# Antibody Fv substitutions against a putative Trypanosoma ubiquitin

The binder, an antibody Fv, covers a glutamate-rich helix and the adjoining proline-containing loop of a putative ubiquitin from Trypanosoma. All structures and binding effects described here are computed and await experimental testing.

Target sequence: MLLKVKTVSNKVIQITSLTDDNTIAELKGKLEESEGIPGNMIRLVYQGKQLEDEKRLKDYQMSAGATFHMVVALRAGC

Starting design: VH: QVQLVQSGAEVKKPGSSVKVSCKASGGTFTGYTMHWVRQAPGQGLEWIGRIDPEDGETNYNQKFKGRATITADKSTSTAYMELSSLRSEDTAVYYCARGGLSPTPNFAYWGQGTLVTVSS VL: QIQLTQSPSSLSASVGDRVTITCSASSSVLSIYWYQQKPGKAPKAWIYWASELESGVPSRFSGSGSGTDYTLTISSLQPEDFATYYCQQRTRKSTTFGGGTKVEIK

Here is the predicted structure of the unmutated complex.
């Protein structure tokens, strides 16, 4: 299914190799493979909710063409 | 469980080419990139390049651009690395490697290695 | 292109010693991955995201660091820890390994 991941810079990353049975952790793994960002630094938001690693895509009742927002969690300097 | 099985050892003359194969088994298919890494005797690991078997996209270490060609055959779940214009410095063990299960796509699976000896 | 410098290139240590290996990047990286390799064997994934142990890695191993400077520490060296350790970084389309650190029995 087609998934779209939008960054804070408005870049759109397209992922087509996953199904509803895949987990959020697996989606983050695909993003790490394609973008070089460690998966534990990736936070995904869908419809205002932060997505949980152990949940599946189907647990969020997504349709094809769903758009996620990606935030990269940097180390806090504080 | 993913297994990567490589073709056997080869002895080559300088100026020739070698093509090493890497067959993936254990139920995992084209969702992951395949990488090639070599190790000369007594030396460290050197990344050669990668392929995404889904669309055939490749990227190479600049040191090997023009000499290395990485391909994949989805129907046999096999990746290939061809190195041309061989020199004695190309004597090494050649590994294929790929990512594991999420969340970490680091090189969790490695082939057994293929010794390529280049001798005059 | 990012270069990784491991230090030392080799060391000799006794069982029970605390061992520290460094990996320095030529420019800031998001994270570092570590591999253990024994002679005649393929490398094994050991530490990911700088500090997370792969499954089956003993708790005497630890990793730390950020930016350009990373370490792997063995708190009490065991006979099975004599190996070569490599650091790795990844970018979007490429990867780089450090030169390796060989840990030998004294």
């Amino acid at each position: 299914m087609l998934l779209k991941v939008k960054t804070v810079s408005n870049k759109v990353i397209q992922i087509t190799s996953l199904t509803d049975d895949n987990t959020i952790a697996e989606l983050k793994g695909k993003l790490e493979e394609s973008e070089g960002i460690p998966g534990n630094m990736i936070r995904l938001v869908y419809q205002g909710k932060q997505l949980e690693d152990e949940k599946r895509l189907k647990d969020y009742q997504m349709s094809a063409g769903a758009t996620f927002h990606m935030v990269v969690a940097l180390r806090a300097g504080c | 469980q993913v297994q990567l099985v490589q073709s056997g050892a080869e002895v080559k003359k300088p100026g020739s080419s070698v093509k090493v194969s890497c067959k993936a088994s254990g139920g995992t298919f084209t969702g992951y990139t395949m990488h090639w890494v070599r190790q000369a005797p007594g030396q460290g690991l050197e990344w050669i390049g990668r392929i995404d078997p889904e669309d055939g996209e490749t990227n190479y270490n600049q040191k090997f651009k023009g000499r290395a060609t990485i391909t994949a055959d989805k129907s046999t779940s096999t990746a290939y690395m061809e190195l041309s214009s061989l020199r004695s410095e190309d004597t090494a063990v050649y590994y294929c490697a790929r990512g594991g299960l999420s969340p970490t796509p680091n090189f969790a699976y490695w082939g057994q290695g293929t010794l390529v000896t280049v001798s005059s | 292109q990012i270069q990784l410098t491991q230090s030392p290139s080799s060391l000799s240590a006794s069982v029970g010693d605390r061992v520290t290996i460094t990996c320095s990047a030529s420019s800031s990286v998001l994270s570092i991955y570590w591999y253990q390799q024994k002679p005649g064997k393929a490398p094994k994934a050991w530490i990911y995201w700088a500090s997370e142990l792969e499954s089956g890695v003993p708790s005497r191993f630890s990793g730390s660091g950020s930016g350009t400077d990373y370490t792997l520490t063995i708190s009490s060296l065991q006979p099975e820890d004599f190996a070569t350790y490599y650091c790795q970084q990844r970018t979007r389309k490429s990867t780089t390994f450090g030169g390796g650190t060989k840990v030998e029995i004294k």

Numbering is sequential along each chain and follows no antibody scheme. Initially, heavy-chain Gly31 and Thr33 hydrogen-bond to target Lys30 and Glu33, respectively. Light-chain Tyr33 and Trp49 hydrogen-bond to target Glu32, while light-chain Leu30, Ser31 and Trp49 surround target Pro38. Each candidate is made from and compared with the working design, the best so far.

## Candidate 1

Bearing heavy-chain p.Ser102Arg and light-chain p.Trp49Tyr/p.Arg92Pro, the binder is predicted to bind more strongly and becomes the working design. Light-chain Pro92 still rests against target Glu35, giving up arginine's salt bridge but also its potentially repulsive approach to target Lys11. Light-chain Tyr49 keeps the hydrogen bond to target Glu32 and adds one to the Gly39 backbone. Heavy-chain residue 102 remains peripheral.

Elsewhere, heavy-chain His35 and Arg50 engage target Glu33, heavy-chain Asp52 pairs with target Lys30, and heavy-chain Thr33 loses a backbone hydrogen bond. No single substitution can be credited.

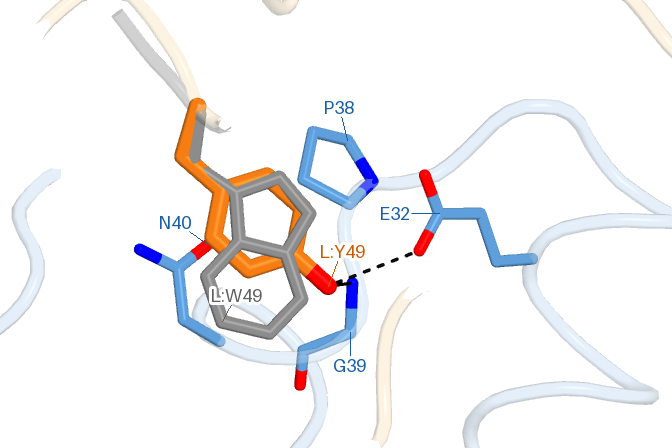
Light-chain p.Trp49Tyr beside target Glu32 and Pro38 to Asn40, with the old side chain gray, the new one orange and target residues blue. The close-ups each come from a single predicted structure, whose polar contacts are dashed; the text goes by what most predictions agree on, which may be fewer bonds.

## Candidate 2

The predicted affinity class for heavy-chain p.Asp52Glu/p.Asp55Tyr is unaltered, and the working design stays. In CDR-H2, Glu52 loses the salt bridge to target Lys30, while Tyr55 lies against the previously grazed target Thr16. These effects may cancel.

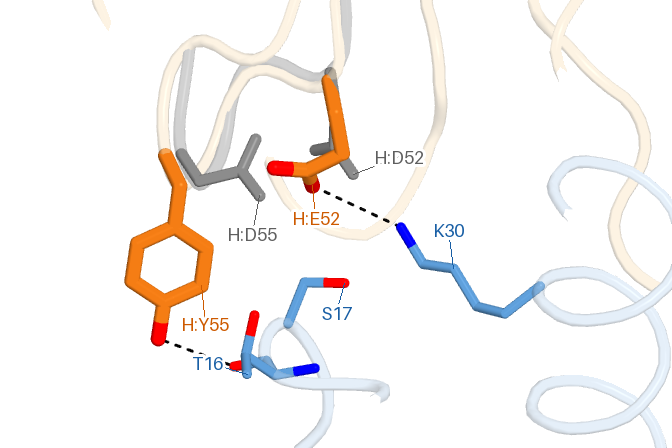
Heavy-chain p.Asp52Glu/p.Asp55Tyr with target Thr16, Ser17 and Lys30.

## Candidate 3

Heavy-chain p.Pro103Val with light-chain p.Tyr33His reads as a loss for predicted binding and is not kept. Heavy-chain Val103 retains contact with target Ala25 and adds Gly39, but light-chain His33 loses tyrosine's hydrogen bond to target Glu32. The shorter ring probably cannot reach the carboxylate well, which may outweigh the extra packing.

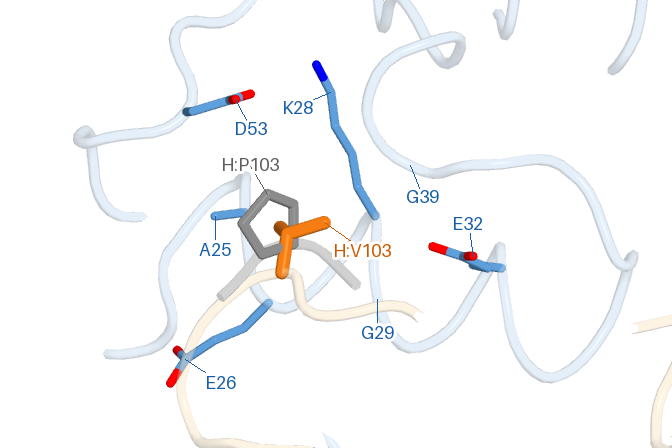
Heavy-chain p.Pro103Val with nearby target residues, including Ala25, Glu32 and Gly39.

## Candidate 4

With heavy-chain p.Thr33Ser and light-chain p.Tyr49Trp, computed binding is up, and both substitutions enter the working design. In CDR-H1, Ser33 hydrogen-bonds to target Glu33 where threonine had been merely packing, so the smaller residue may position its hydroxyl better. The restored light-chain Trp49 keeps the hydrogen bond to target Glu32 and spreads over Pro38, Gly39 and Asn40. Heavy-chain Pro105 gains contact with target Gly29, while light-chain Arg90 loses a salt bridge to target Glu33.

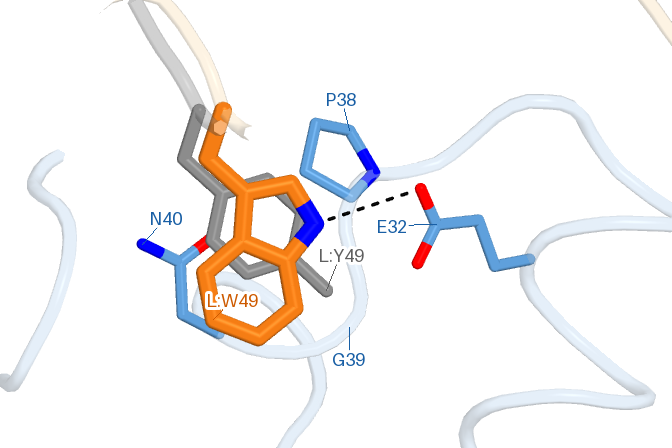
Light-chain p.Tyr49Trp with target Glu32, Pro38, Gly39 and Asn40.

## Candidate 5

Bearing heavy-chain p.Thr104Pro, the binder is expected to bind with about unchanged strength, so threonine stays. Proline has no hydroxyl, and this CDR-H3 position loses its hydrogen bond to target Glu32. New contacts may compensate: heavy-chain Pro103 meets target Ala25, and light-chain Arg90 regains its salt bridge.

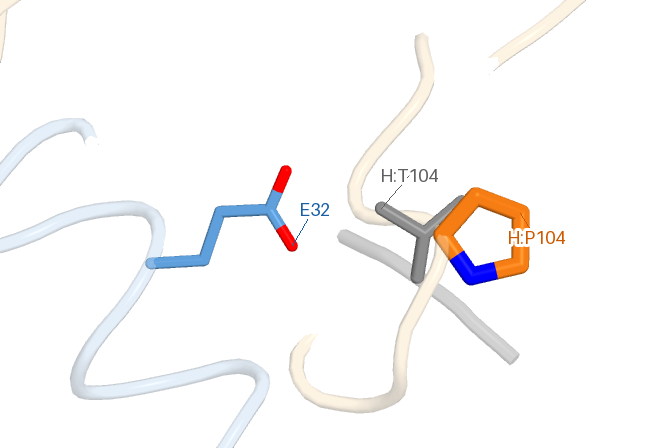
Heavy-chain p.Thr104Pro with target Glu32.

## Candidate 6

Modelled affinity for light-chain p.Ser31Val/p.Lys93Thr is compromised, and the pair is set aside. In CDR-L1, Val31 contacts target Pro38 as serine does. In CDR-L3, Thr93 loses lysine's backbone hydrogen bond with target Glu33 and its packing against Ser34. This is the likelier cause, perhaps because a branched side chain shifts the loop.

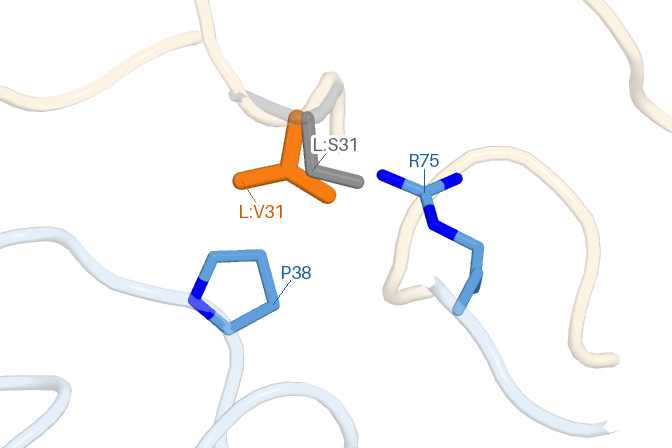
Light-chain p.Ser31Val with target Pro38 and Arg75.

## Candidate 7

Heavy-chain p.Ser33Thr/p.Leu101Ile with light-chain p.Arg90Thr amounts to a large predicted loss and is discarded. Beforehand, heavy-chain Ser33 hydrogen-bonds to target Glu33, heavy-chain Leu101 grazes target Glu26, and light-chain Arg90 lies near target Glu32 and Glu33. Removing a positive charge beside these acids could be costly, but the variant cannot be placed reliably, so its contacts are unknown.

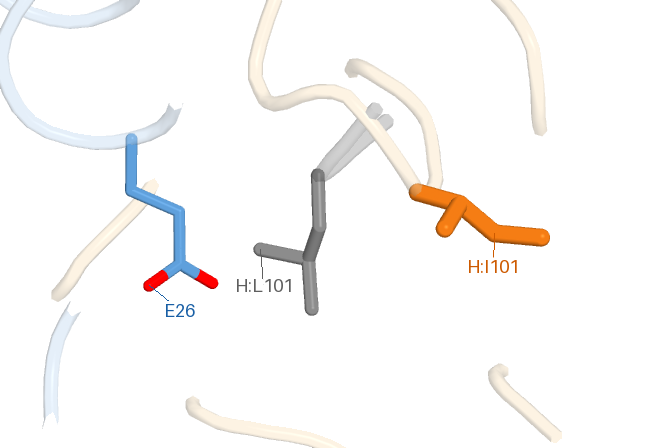
Heavy-chain p.Leu101Ile with target Glu26.

## Candidate 8

With heavy-chain p.Gly31Asp and light-chain p.Leu30Phe/p.Trp49Tyr, predicted binding is down against the working design, which stands. Heavy-chain Asp31 preserves the backbone hydrogen bond to target Lys30. Light-chain Phe30 extends leucine's packing to target Met41, and light-chain Tyr49 again bonds to target Glu32 and Gly39. However, heavy-chain Thr104 loses its hydrogen bond and light-chain Ser31 no longer sits against target Pro38, suggesting that the altered rings disturb the local fit.

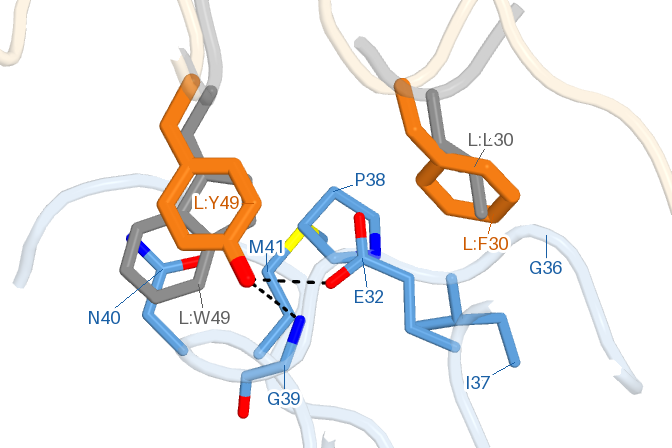
Light-chain p.Leu30Phe/p.Trp49Tyr with target Glu32 and Gly36 to Met41.

## Candidate 9

Bearing heavy-chain p.Ser33Val and light-chain p.Trp49Tyr/p.Thr95Ser, the binder is predicted to bind less strongly and is not retained. Heavy-chain Val33 touches target Glu33 but cannot supply serine's hydrogen bond. Light-chain Tyr49 repeats its earlier contacts, and light-chain residue 95 has no stable contact in either form. Heavy-chain Gly31 and Thr104 lose their hydrogen bonds and Pro105 loses some packing, although the light-chain Arg90 salt bridge returns. The missing hydroxyl plausibly contributes, but is not tested alone.

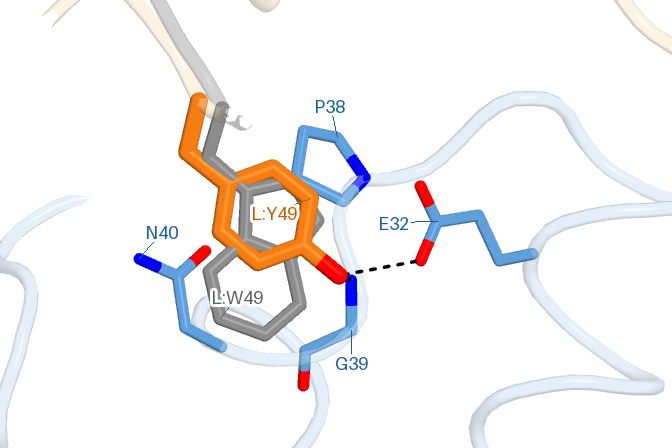
Light-chain p.Trp49Tyr with target Glu32, Pro38, Gly39 and Asn40.

## Candidate 10

Computed affinity for heavy-chain p.Pro105Gln is severely compromised, so proline stays. Its ring lies against target Gly29 and Glu32, whereas the glutamine variant yields no dependable complex. This single substitution suggests that a long polar side chain fits poorly against the helix, or that CDR-H3 needs proline's rigidity.

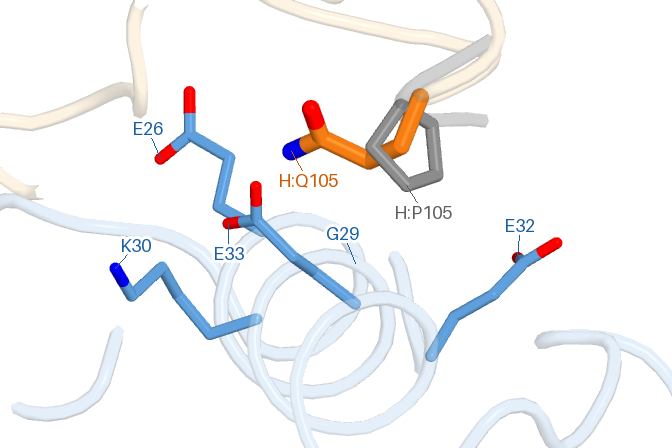
Heavy-chain p.Pro105Gln laid onto the earlier design's pose, with target Gly29, Glu32 and their neighbours.

## Candidate 11

Light-chain p.Leu30Lys/p.Arg90Tyr/p.Lys93Val registers as a major loss for predicted binding and is dropped. The binding geometry is uncertain, leaving only the former contacts as a guide. Lys30 introduces charge where leucine covers nonpolar target Ile37 and Pro38. The other substitutions remove positive charges near target Glu33 and may disrupt its backbone hydrogen bond with CDR-L3.

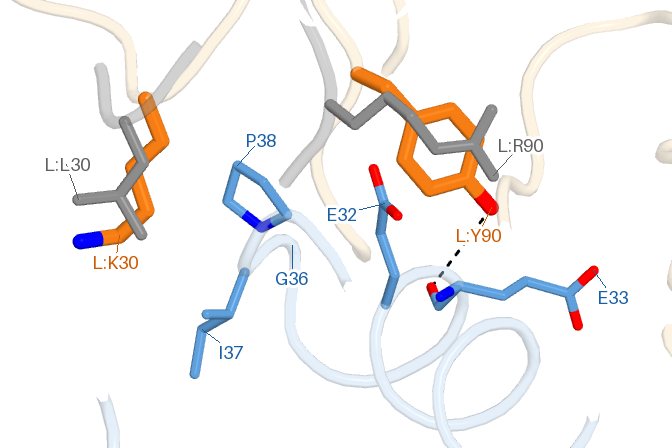
Light-chain p.Leu30Lys/p.Arg90Tyr with target Glu32, Glu33 and Gly36 to Pro38.

## Candidate 12

With heavy-chain p.Asp52Arg/p.Glu54Thr, modelled binding is sharply down, and neither substitution is kept. In this comparison, the original CDR-H2 acids only skim target Lys30, Thr16 and Ser17, and their replacements make no lasting contact. Such small contact changes do not explain the drop, although charge reversal near target Lys30 could cause repulsion.

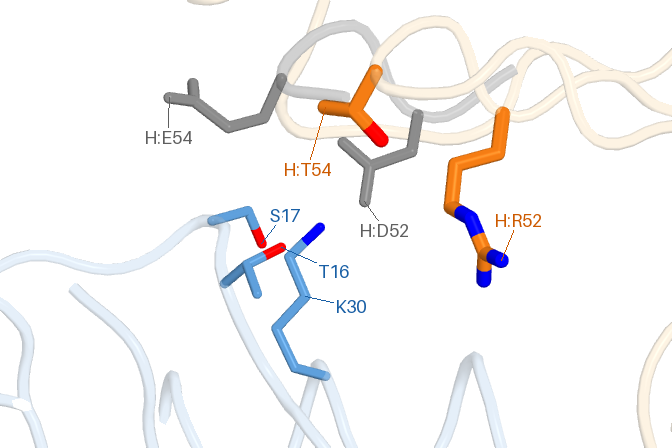
Heavy-chain p.Asp52Arg/p.Glu54Thr with target Thr16, Ser17 and Lys30.

## Candidate 13

Bearing heavy-chain p.Gly31Asn/p.Arg50Lys and light-chain p.Thr91Ile, the binder has about the same predicted affinity, leaving the working design in place. Heavy-chain Asn31 keeps the backbone hydrogen bond to target Lys30, heavy-chain Lys50 conserves the charge near target Glu33, and light-chain residue 91 stays marginal. The main interactions appear to be preserved.

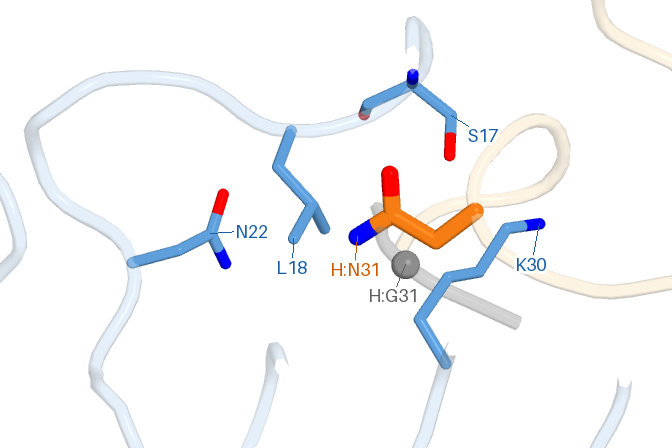
Heavy-chain p.Gly31Asn with target Ser17, Leu18, Asn22 and Lys30.

## Candidate 14

Expected affinity for heavy-chain p.Asp52Ser/p.Pro105Val is compromised, and the pair is not carried forward. Heavy-chain Ser52 gives up a negative charge and a faint contact with target Lys30. Heavy-chain Val105 retains proline's contacts with target Gly29 and Glu32, but adjacent heavy-chain Thr104 loses its hydrogen bond. Either the lost charge or altered loop geometry could be responsible.

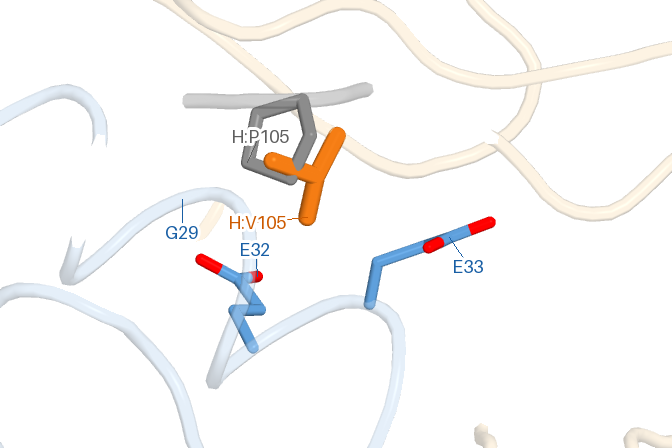
Heavy-chain p.Pro105Val with target Gly29, Glu32 and Glu33.

## Candidate 15

Heavy-chain p.Asp55Pro counts as a gain for predicted binding and joins the working design. Neither residue contacts the target consistently, and the one new contact brings heavy-chain Asp52 near the like-charged target Glu33. The contacts therefore do not explain the gain. Proline may stabilize a useful CDR-H2 conformation.

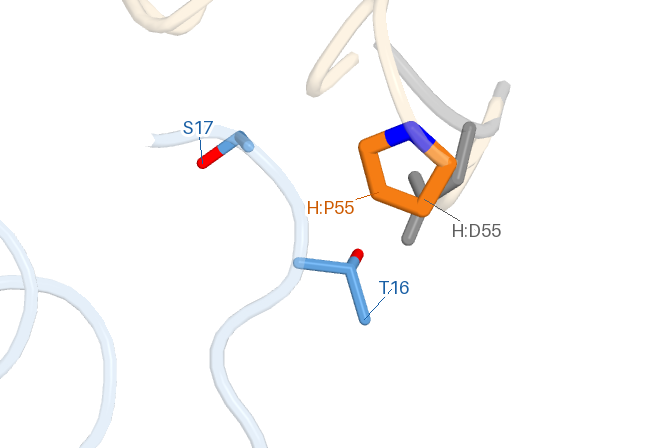
Heavy-chain p.Asp55Pro with target Thr16 and Ser17.

## Candidate 16

With heavy-chain p.Asp52Ala/p.Arg102Ser and light-chain p.Leu30Asp, computed binding falls far below that of the working design, which is retained. In that design, heavy-chain Asp52 forms a salt bridge with target Lys30, and heavy-chain Arg102 leans on target Ala25. The variant has no trustworthy placement, but alanine cannot form that bridge, and light-chain Asp30 probably suits nonpolar target Ile37 and Pro38 less well than leucine does.

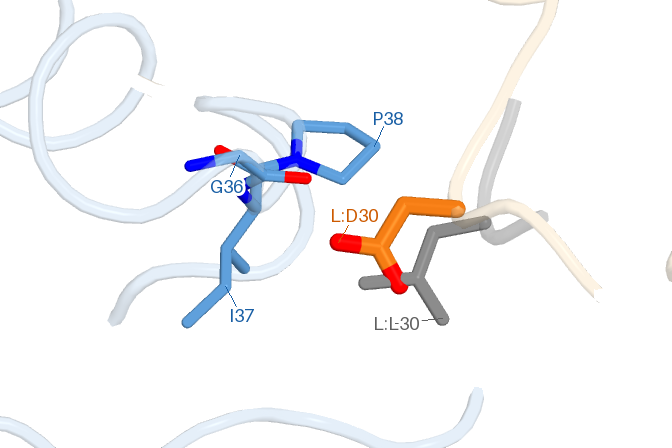
Light-chain p.Leu30Asp laid onto the earlier design's pose, with target Gly36, Ile37 and Pro38.

## Final design and target preferences

Candidate 15 is the best overall, with a confidently modelled interface and far better predicted binding than the start. It carries heavy-chain p.Thr33Ser/p.Asp55Pro/p.Ser102Arg and light-chain p.Arg92Pro.

Final design: VH: QVQLVQSGAEVKKPGSSVKVSCKASGGTFTGYSMHWVRQAPGQGLEWIGRIDPEPGETNYNQKFKGRATITADKSTSTAYMELSSLRSEDTAVYYCARGGLRPTPNFAYWGQGTLVTVSS VL: QIQLTQSPSSLSASVGDRVTITCSASSSVLSIYWYQQKPGKAPKAWIYWASELESGVPSRFSGSGSGTDYTLTISSLQPEDFATYYCQQRTPKSTTFGGGTKVEIK

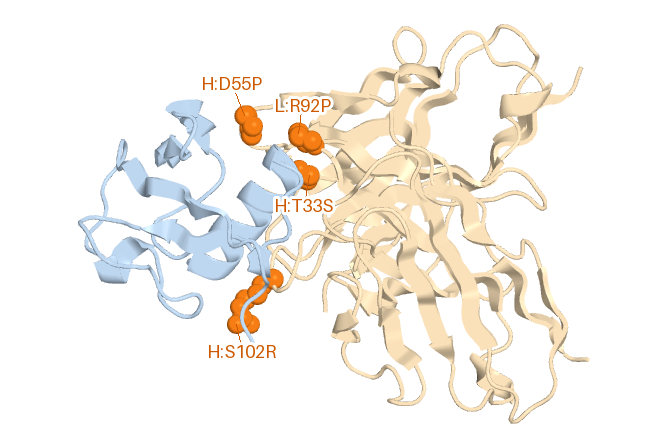
The final complex, with the target pale blue, the binder pale orange and side chains that differ from the start as orange spheres.

The predictions favor hydrogen-bond donors and complementary charges along the target helix. Target Glu32 is met by light-chain Tyr33 and Trp49 and by the more replaceable heavy-chain Thr104. Target Glu33 is met by heavy-chain Ser33, His35 and Arg50 and the light-chain Lys93 backbone. Target Lys30 pairs with acidic heavy-chain Asp52 and the heavy-chain Gly31 backbone.

For packing, they favor compact heavy-chain Pro105 against the helix, with nonpolar light-chain Leu30 and aromatic Trp49 around target Pro38. Proline is preferred at heavy-chain positions 55 and 105 on the evidence of single substitutions, while the other preferences rest on contacts and combined changes. The predictions argue against glutamine at heavy-chain 105, positive charge at heavy-chain 52, either charge at light-chain 30, and removal of light-chain Arg90 or Lys93.